Side-chain changes in a minibinder against deoxyuridine 5'-triphosphate nucleotidohydrolase

The binder covers a stretch of strands and loops on deoxyuridine 5'-triphosphate nucleotidohydrolase, where exposed isoleucines and prolines lie among charged side chains, beside a glycine-rich loop. All the structures and binding effects described here come from computation, and none has been measured.

The target sequence is METATESERSPSPADAALPPPVKVRVKRLYPEARIPEPAHFGDSGVDLRSCIEDISLPPGQRAIIPTGLAFEIPVGYEIQIRPRSGLAAKKGLTCLNAPGTIDSGYRGEVKVILYNSSRENVLIRKGDRIAQAVLARVERIEWEETDALTESSRGTGGFGSTGV

The 72-residue starting binder is NIPELERQLEELTRQMREVYKLAAANAGNEDILAELDRKMEPFLRDEEALNRQIARAEREHQVAMRLDEARQ

This is the structural model for those sequences.
């Protein structure tokens, strides 16, 4: 029985639908630092990993976890640090400053502030995925001062009015 | 001088990581963590200042390169 051989590689429909990626230059500050794997189709972000010795984080405590990475984010973008939902749901770990913002001009080590909201010690191992990083466009503000604002729907018929 | 600024940032990063290691080793000891936070504050300020200097130097270098290319 003979099936078609792999003579050519065709792009998948999903690959053809994706916008081109935005280049972010990354520097490993330490040999053991892990560059995040590229985002897959449908992913909102990439995983950041701990680049420091294992810690046992007691209940109600916070820790600053360095990643061993520095980014060169293009102007017009930022990287947002967000909790991983699995860590929050299963272990009560969240990012204390979520969403954390890494500006395009920041060249220092990327750090994640983890907080243990649970009643148990949580072990954070070197190399564990500790947060997600999401690249986002940012708009520049040009302020226009005014003495008066136009009328708006100031929450009088907002999102909860329909039965939530 | 971007290479010198980067060297300074690398050394500062190394110093800050030693503080992070001590904090990790002393998780749960409020007195020690408070002291380490105080030690970290000047490092965080210096890091921010170096990042601004590097970013400015990088922008100035790019402008200079564009002007030189336009002249050629």
């Amino acid at each position: 029985m003979e099936t078609a051989t792999e003579s050519e590689r065709s792009p998948s429909p999903a690959d053809a639908a994706l916008p081109p990626p935005v280049k972010v230059r990354v520097k490993r500050l330490y040999p053991e630092a892990r560059i995040p794997e590229p985002a897959h189709f449908g992913d909102s972000g990439v995983d950041l990993r701990s680049c420091i010795e294992d810690i046992s984080l007691p209940p109600g405590q916070r820790a600053i976890i360095p990643t061993g990475l520095a980014f060169e984010i293009p102007v017009g973008y930022e990287i947002q640090i967000r909790p991983r939902s699995g860590l929050a749901a299963k272990k009560g770990l969240t990012c204390l400053n979520a969403p954390g913002t890494i500006d395009s001009g920041y060249r220092g080590e990327v750090k994640v502030i983890l907080y243990n909201s649970s009643r148990e010690n949580v072990l954070i191992r070197k190399g564990d995925r500790i947060a997600q990083a999401v690249l986002a466009r940012v708009e520049r503000i040009e302020w226009e001062e005014t003495d008066a604002l136009t009328e708006s729907s100031r929450g009088t018929g907002g999102f909860g009015s329909t039965g939530v | 001088n971007i290479p010198e600024l980067e060297r300074q940032l690398e050394e500062l990063t190394r110093q800050m990581r030693e503080v992070y290691k001590l904090a990790a080793a002393n998780a749960g000891n409020e007195d020690i963590l408070a002291e380490l936070d105080r030690k970290m504050e000047p490092f965080l300020r210096d890091e921010e200042a170096l990042n601004r200097q590097i970013a400015r130097a990088e922008r100035e270098h790019q402008v200079a390169m564009r002007l030189d290319e336009a002249r050629q």

The binder's first helix runs past target Lys27, Tyr30 and the segment from Cys51 to Pro58, while its second meets the target loop around Arg107. This design is the first baseline, meaning the best so far, against which each new design is compared.

The first design combines R17W, Y20M and D37T. Binder Arg17 hydrogen-bonds to target Tyr30 and the Cys51 backbone and pairs with Glu109. Binder Tyr20 lies against target Ile64, Pro66 and Lys111, and binder Asp37 pairs with target Arg62. The design is predicted to bind more weakly and is dropped. It has no reliable docked position. Losing charge pairs may be responsible, but the mutations cannot be separated.

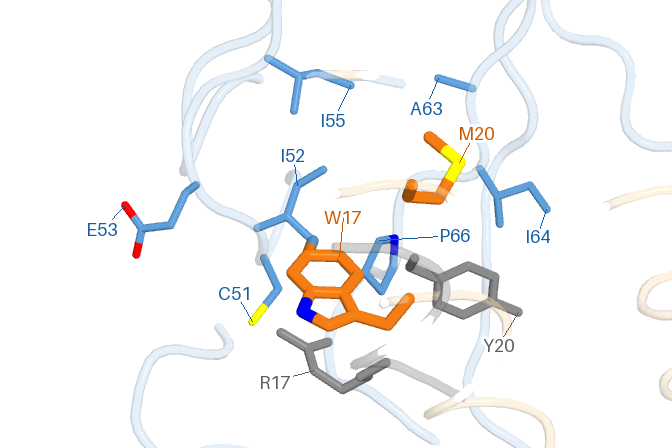
R17W and Y20M near target Cys51, Ile52, Ile64 and Pro66, with old side chains gray, new ones orange and target residues blue. Each close-up shows one of several predicted models, with close polar atoms joined by dashes; the text goes by what most predictions agree on, which may be fewer bonds.

A24T changes a binder alanine that touches target Ile55. The mutation is expected to hurt, so alanine stays. The model cannot place this binder with confidence; perhaps a branched, partly polar side chain fits poorly so close to the isoleucine.

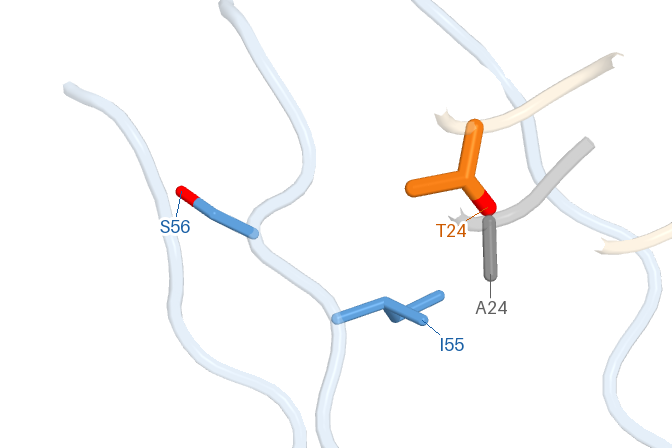
A24T beside target Ile55 and Ser56.

A55V enlarges an alanine on the second helix that rests on target Gly105. This is a better predicted binder and becomes the baseline. The valine keeps Gly105 and also reaches Arg107, while binder Arg17 picks up target Pro66. The added methyl groups probably fill spare room against the loop.

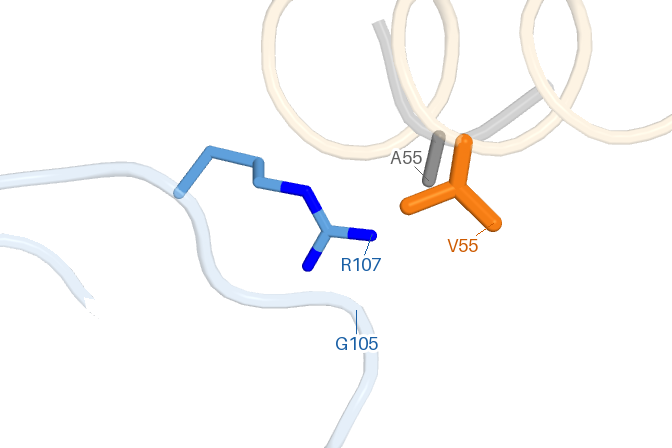
A55V with target Gly105 and Arg107.

A27F sits in the loop between the binder's helices, where alanine touches only target Pro58. The design is predicted to bind more tightly and is carried forward. The ring spreads across target Ile55, Leu57, Pro58 and Gln61, likely burying a largely nonpolar patch that alanine leaves open.

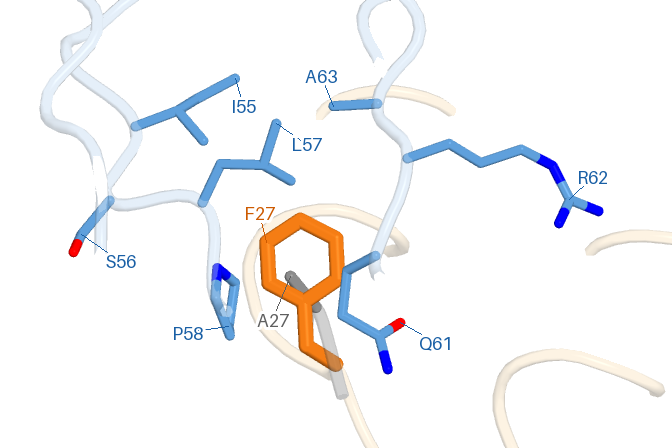
A27F among target Ile55, Leu57, Pro58 and Gln61.

E10D shortens the binder glutamate that forms a salt bridge with target Lys27. Predicted binding is about the same, and the baseline keeps glutamate. Aspartate makes the same bridge, suggesting that the flexible lysine accommodates either length.

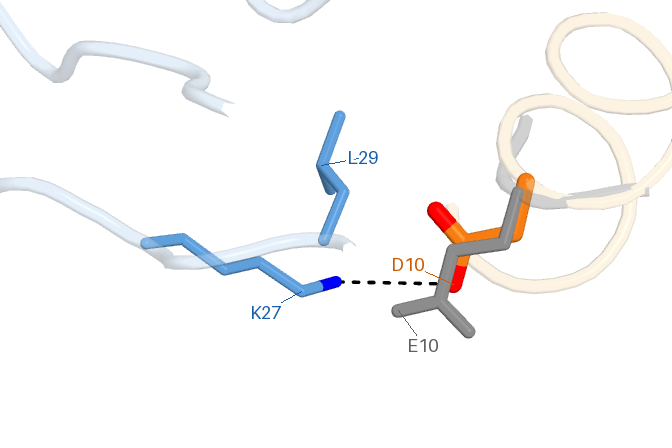
E10D near target Lys27 and Leu29.

Y20N replaces the binder tyrosine, which in this baseline contacts target Ile64 and Lys111. The result is a poorer predicted binder and is set aside. Asparagine holds only Ile64, and neighboring binder Lys21 loses target Ile52. A small polar amide is probably a poor cover for this greasy surface.

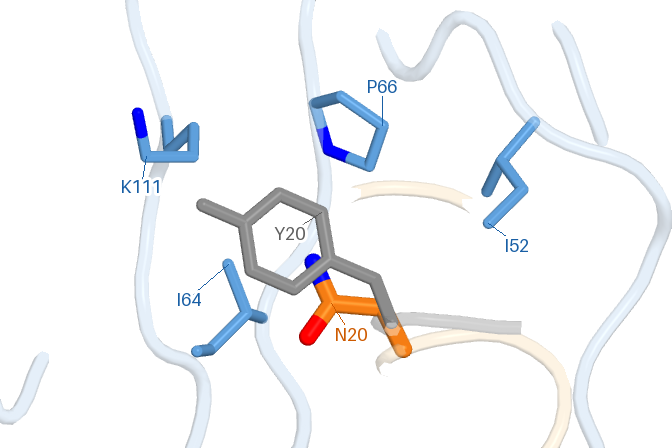
Y20N with target Ile52, Ile64, Pro66 and Lys111.

K21R and N51S come together. Binder Lys21 touches target Ile52, while binder Asn51 leans on target Tyr106 and hydrogen-bonds to the Arg107 backbone. The pair is expected to help, and both enter the baseline. Arg21 keeps Ile52 and adds a salt bridge to target Glu53. Ser51 retains asparagine's interactions and also nestles against Arg107, and binder Glu47 gains target Gly108. The charge pair, a closer fit to the loop, or both could explain the gain.

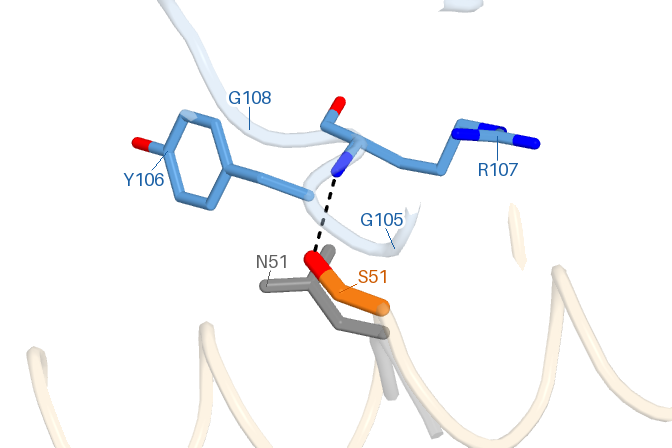
N51S against the target loop from Gly105 to Gly108.

The next design carries E6A, S51M and E58D. Binder Glu6 only grazes target Lys27, Ser51 is tucked against target Tyr106 and Arg107, and Glu58 pairs with Arg107 while lying near the like-charged target Glu72. It is predicted to bind much more weakly and is discarded. No dependable complex emerges. Methionine cannot make serine's hydrogen bond and may crowd the loop, though the shortened acid could also contribute.

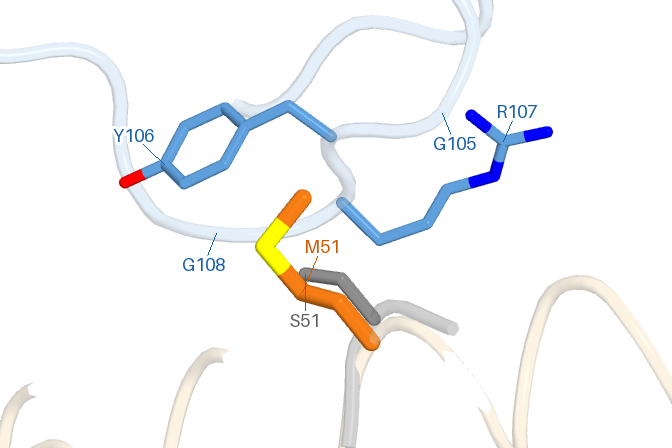
S51M laid onto the baseline's pose, beside target Tyr106, Arg107 and Gly108.

R17S and F27L shrink two large binder side chains. Arg17 contacts target Tyr30, Pro66, the Cys51 backbone and Glu109, and Phe27 covers the patch around target Leu57. Together they are expected to hurt badly, and neither is kept. Ser17 manages just a hydrogen bond to Tyr30, Leu27 gives up Ile55 and Gln61, and binder Ala24 loses target Ile55 too. Binder Glu47 gains a hydrogen bond to the Glu109 backbone, apparently too little to compensate.

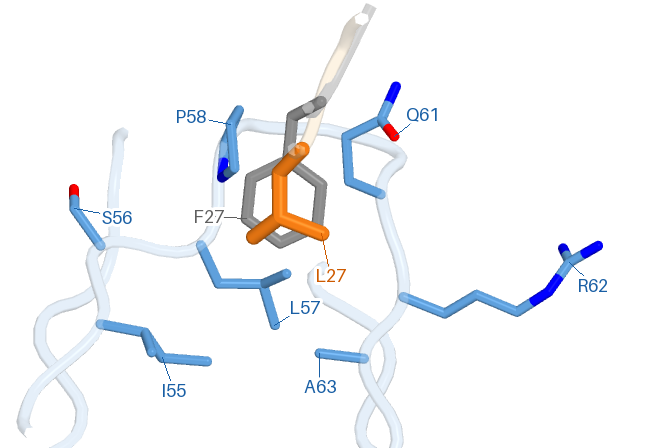
F27L over target Ile55, Leu57, Pro58 and Gln61.

E47R reverses the charge of a binder residue that hydrogen-bonds to target Tyr106, touches Gly108 and forms a salt bridge with Lys111. This is a far poorer predicted binder, so glutamate remains. The model finds no convincing arrangement for the complex, plausibly because attraction to Lys111 has become repulsion.

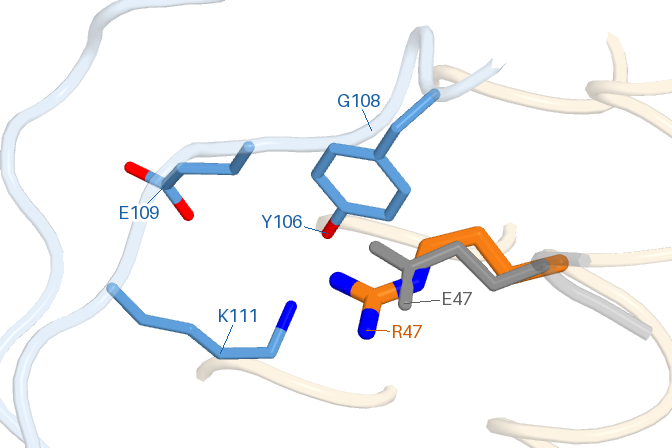
E47R superimposed on the baseline's pose, near target Tyr106, Gly108 and Lys111.

D37E is paired with S51V. Binder Asp37 has no persistent partner in this baseline, whereas Ser51 bonds to the target's Arg107 backbone. The design is predicted to bind far more weakly and is not retained. Glu37 reaches target Arg62, and binder Arg17 gains a hydrogen bond to Tyr30, but Val51 touches only Tyr106. Binder Arg21 and Glu47 also lose target Ile52 and Gly108, respectively. Losing the serine hydroxyl is the likelier cause, although it is not tested alone.

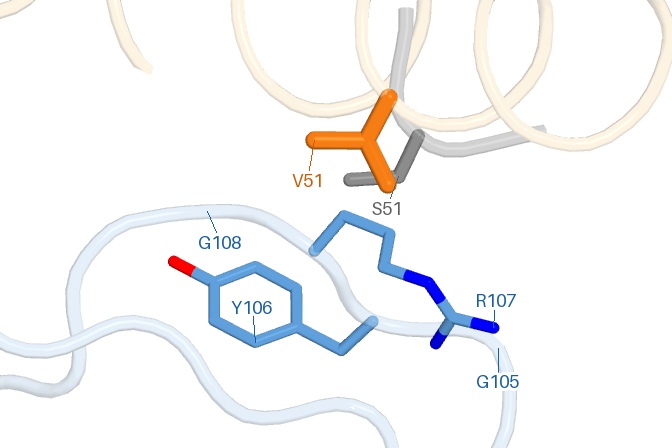
S51V beside target Tyr106 and Arg107.

R17H and E47S alter the binder residues that form salt bridges with target Glu109 and Lys111, respectively. The combination is expected to hurt greatly, and the baseline stands. Its placement on the target is uncertain. Mostly neutral histidine and short serine probably cannot sustain those bridges, though each one's share is unknown.

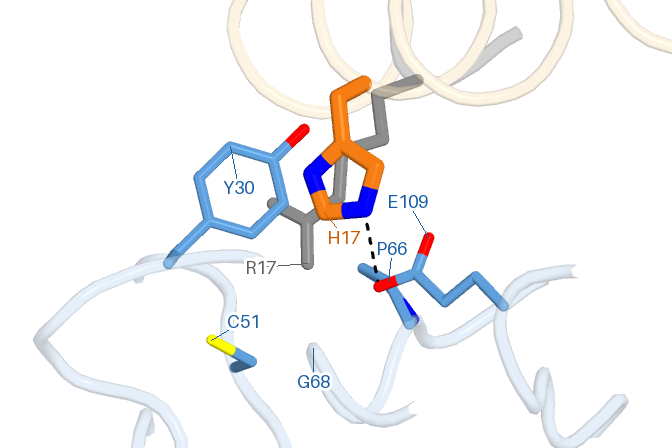
R17H among target Tyr30, Cys51, Pro66 and Glu109.

Q62E changes a second-helix glutamine with no lasting target contact. Predicted binding is essentially unchanged, and the mutation is not adopted here. Glutamate finds no partner either, which presumably explains the indifference.

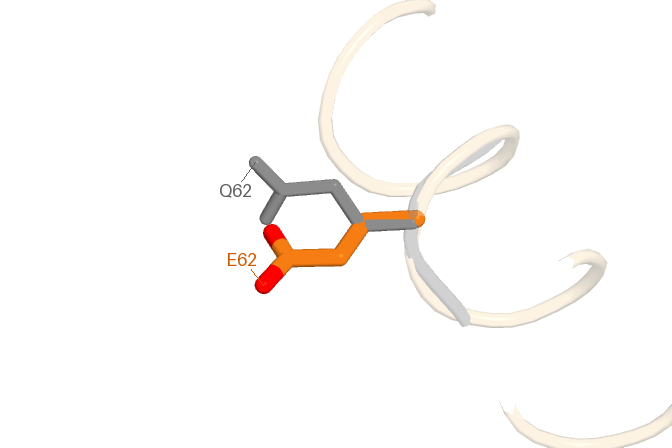
Q62E, with no target residue close enough to be drawn.

L9F, M16A and R17H all fall on the first helix. Leu9 rests on target Arg107, Met16 brushes Lys111, and Arg17 links the Cys51 backbone with Glu109. This design is a much poorer predicted binder and is dropped. Phe9 meets target Leu29 and Gly108 instead, and Ala16 makes no steady contact. His17 touches Tyr30 and Pro66 and hydrogen-bonds to Glu109, but lacks the salt bridge and the Cys51 bond. Binder Thr13 trades target Glu109 for Tyr30, and binder Ile54 loses Arg107, hinting at a wider shift that cannot be assigned to one mutation.

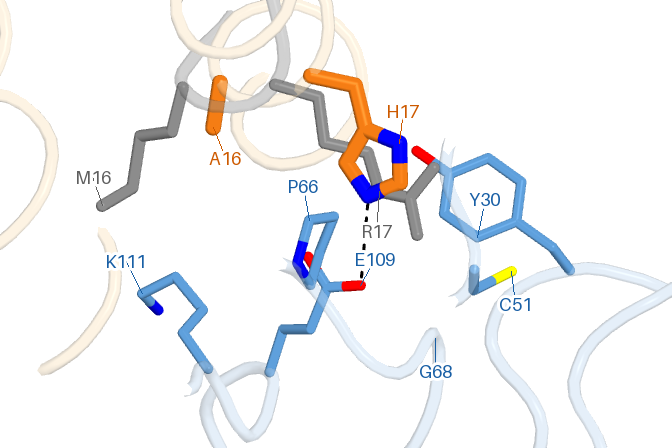
R17H and M16A near target Tyr30, Pro66, Glu109 and Lys111.

Another design joins E10N, F27L and V55I. Binder Glu10 pairs with target Lys27, Phe27 spans target Ile55 to Gln61, and Val55 meets target Gly105 and Arg107. It is predicted to bind much more weakly, leaving the baseline unchanged. Asn10 merely skims Lys27 and Leu29, and Leu27 again holds only Leu57 and Pro58. The new isoleucine keeps valine's contacts, so suspicion falls on the lost charge and ring.

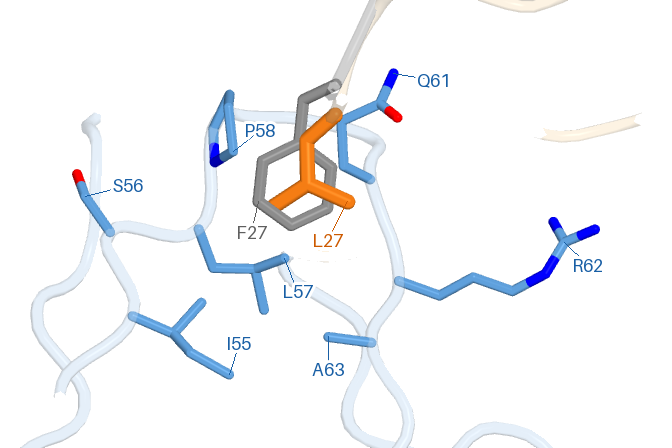
F27L facing target Ile55, Leu57, Pro58 and Gln61.

Y20I comes with E48A and Q62E. Binder Tyr20 now contacts target Ile64, Pro66 and Lys111, while Glu48 and Gln62 have no regular partners. The set is expected to help and becomes the baseline. Ile20 trades Lys111 for Ile52, which binder Arg21 relinquishes, and so sits wholly among hydrophobic residues. Binder Leu9 gains target Gly108, and Ser51 adds a hydrogen bond to that glycine's backbone. Better nonpolar packing is a reasonable explanation, since Q62E alone is neutral, but Ala48, though away from the target, might help by favoring the helix.

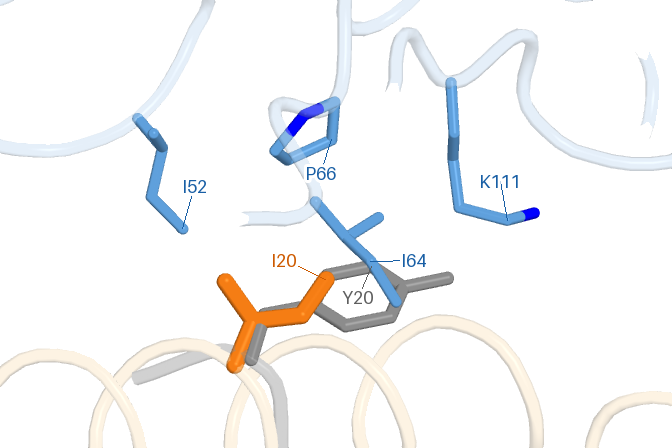
Y20I among target Ile52, Ile64, Pro66 and Lys111.

L9Q puts an amide in place of the binder leucine lying against target Arg107 and Gly108. The design is predicted to bind more weakly, so leucine stays. Glutamine makes only glancing contact with both, suggesting that leucine's nonpolar bulk fits this spot better.

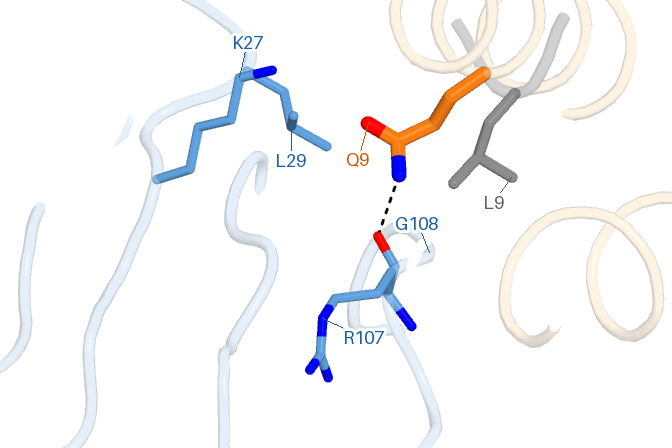
L9Q near target Arg107 and Gly108.

The best design overall carries Y20I, K21R, A27F, E48A, N51S, A55V and Q62E. It is a far better predicted binder than the start, with a confidently modelled interface.

Its sequence is NIPELERQLEELTRQMREVIRLAAANFGNEDILAELDRKMEPFLRDEAALSRQIVRAEREHEVAMRLDEARQ

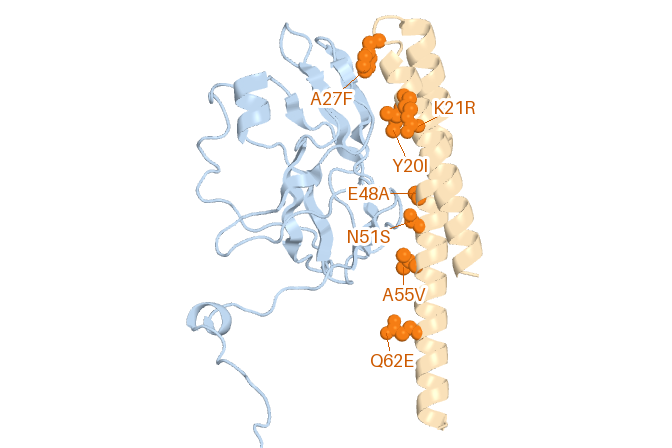
The final complex, with the target pale blue, the binder pale orange and side chains that differ from the start as orange spheres.

The predictions favor nonpolar side chains sized to their sites. On the binder, that means phenylalanine at 27 over target Leu57 and Pro58, isoleucine at 20 against Ile52, Ile64 and Pro66, alanine at 24 beside Ile55, and leucine at 9 and valine at 55 against the Arg107 loop. Binder position 51 appears to suit a small hydrogen-bonding residue such as serine.

They also favor complementary charges: binder Glu47 for target Lys111, Arg17 for Glu109 and the Cys51 backbone, Arg21 for Glu53, and either acid at 10 for Lys27. Binder Asp37 and Glu58 add bridges to target Arg62 and Arg107. The clearest things to avoid are a positive charge at 47, amides at 9 or 20, and threonine at 24. Replacing Arg17, shrinking Phe27 to leucine and putting a larger hydrophobic residue at 51 also look unfavorable, although that evidence comes only from combined mutations.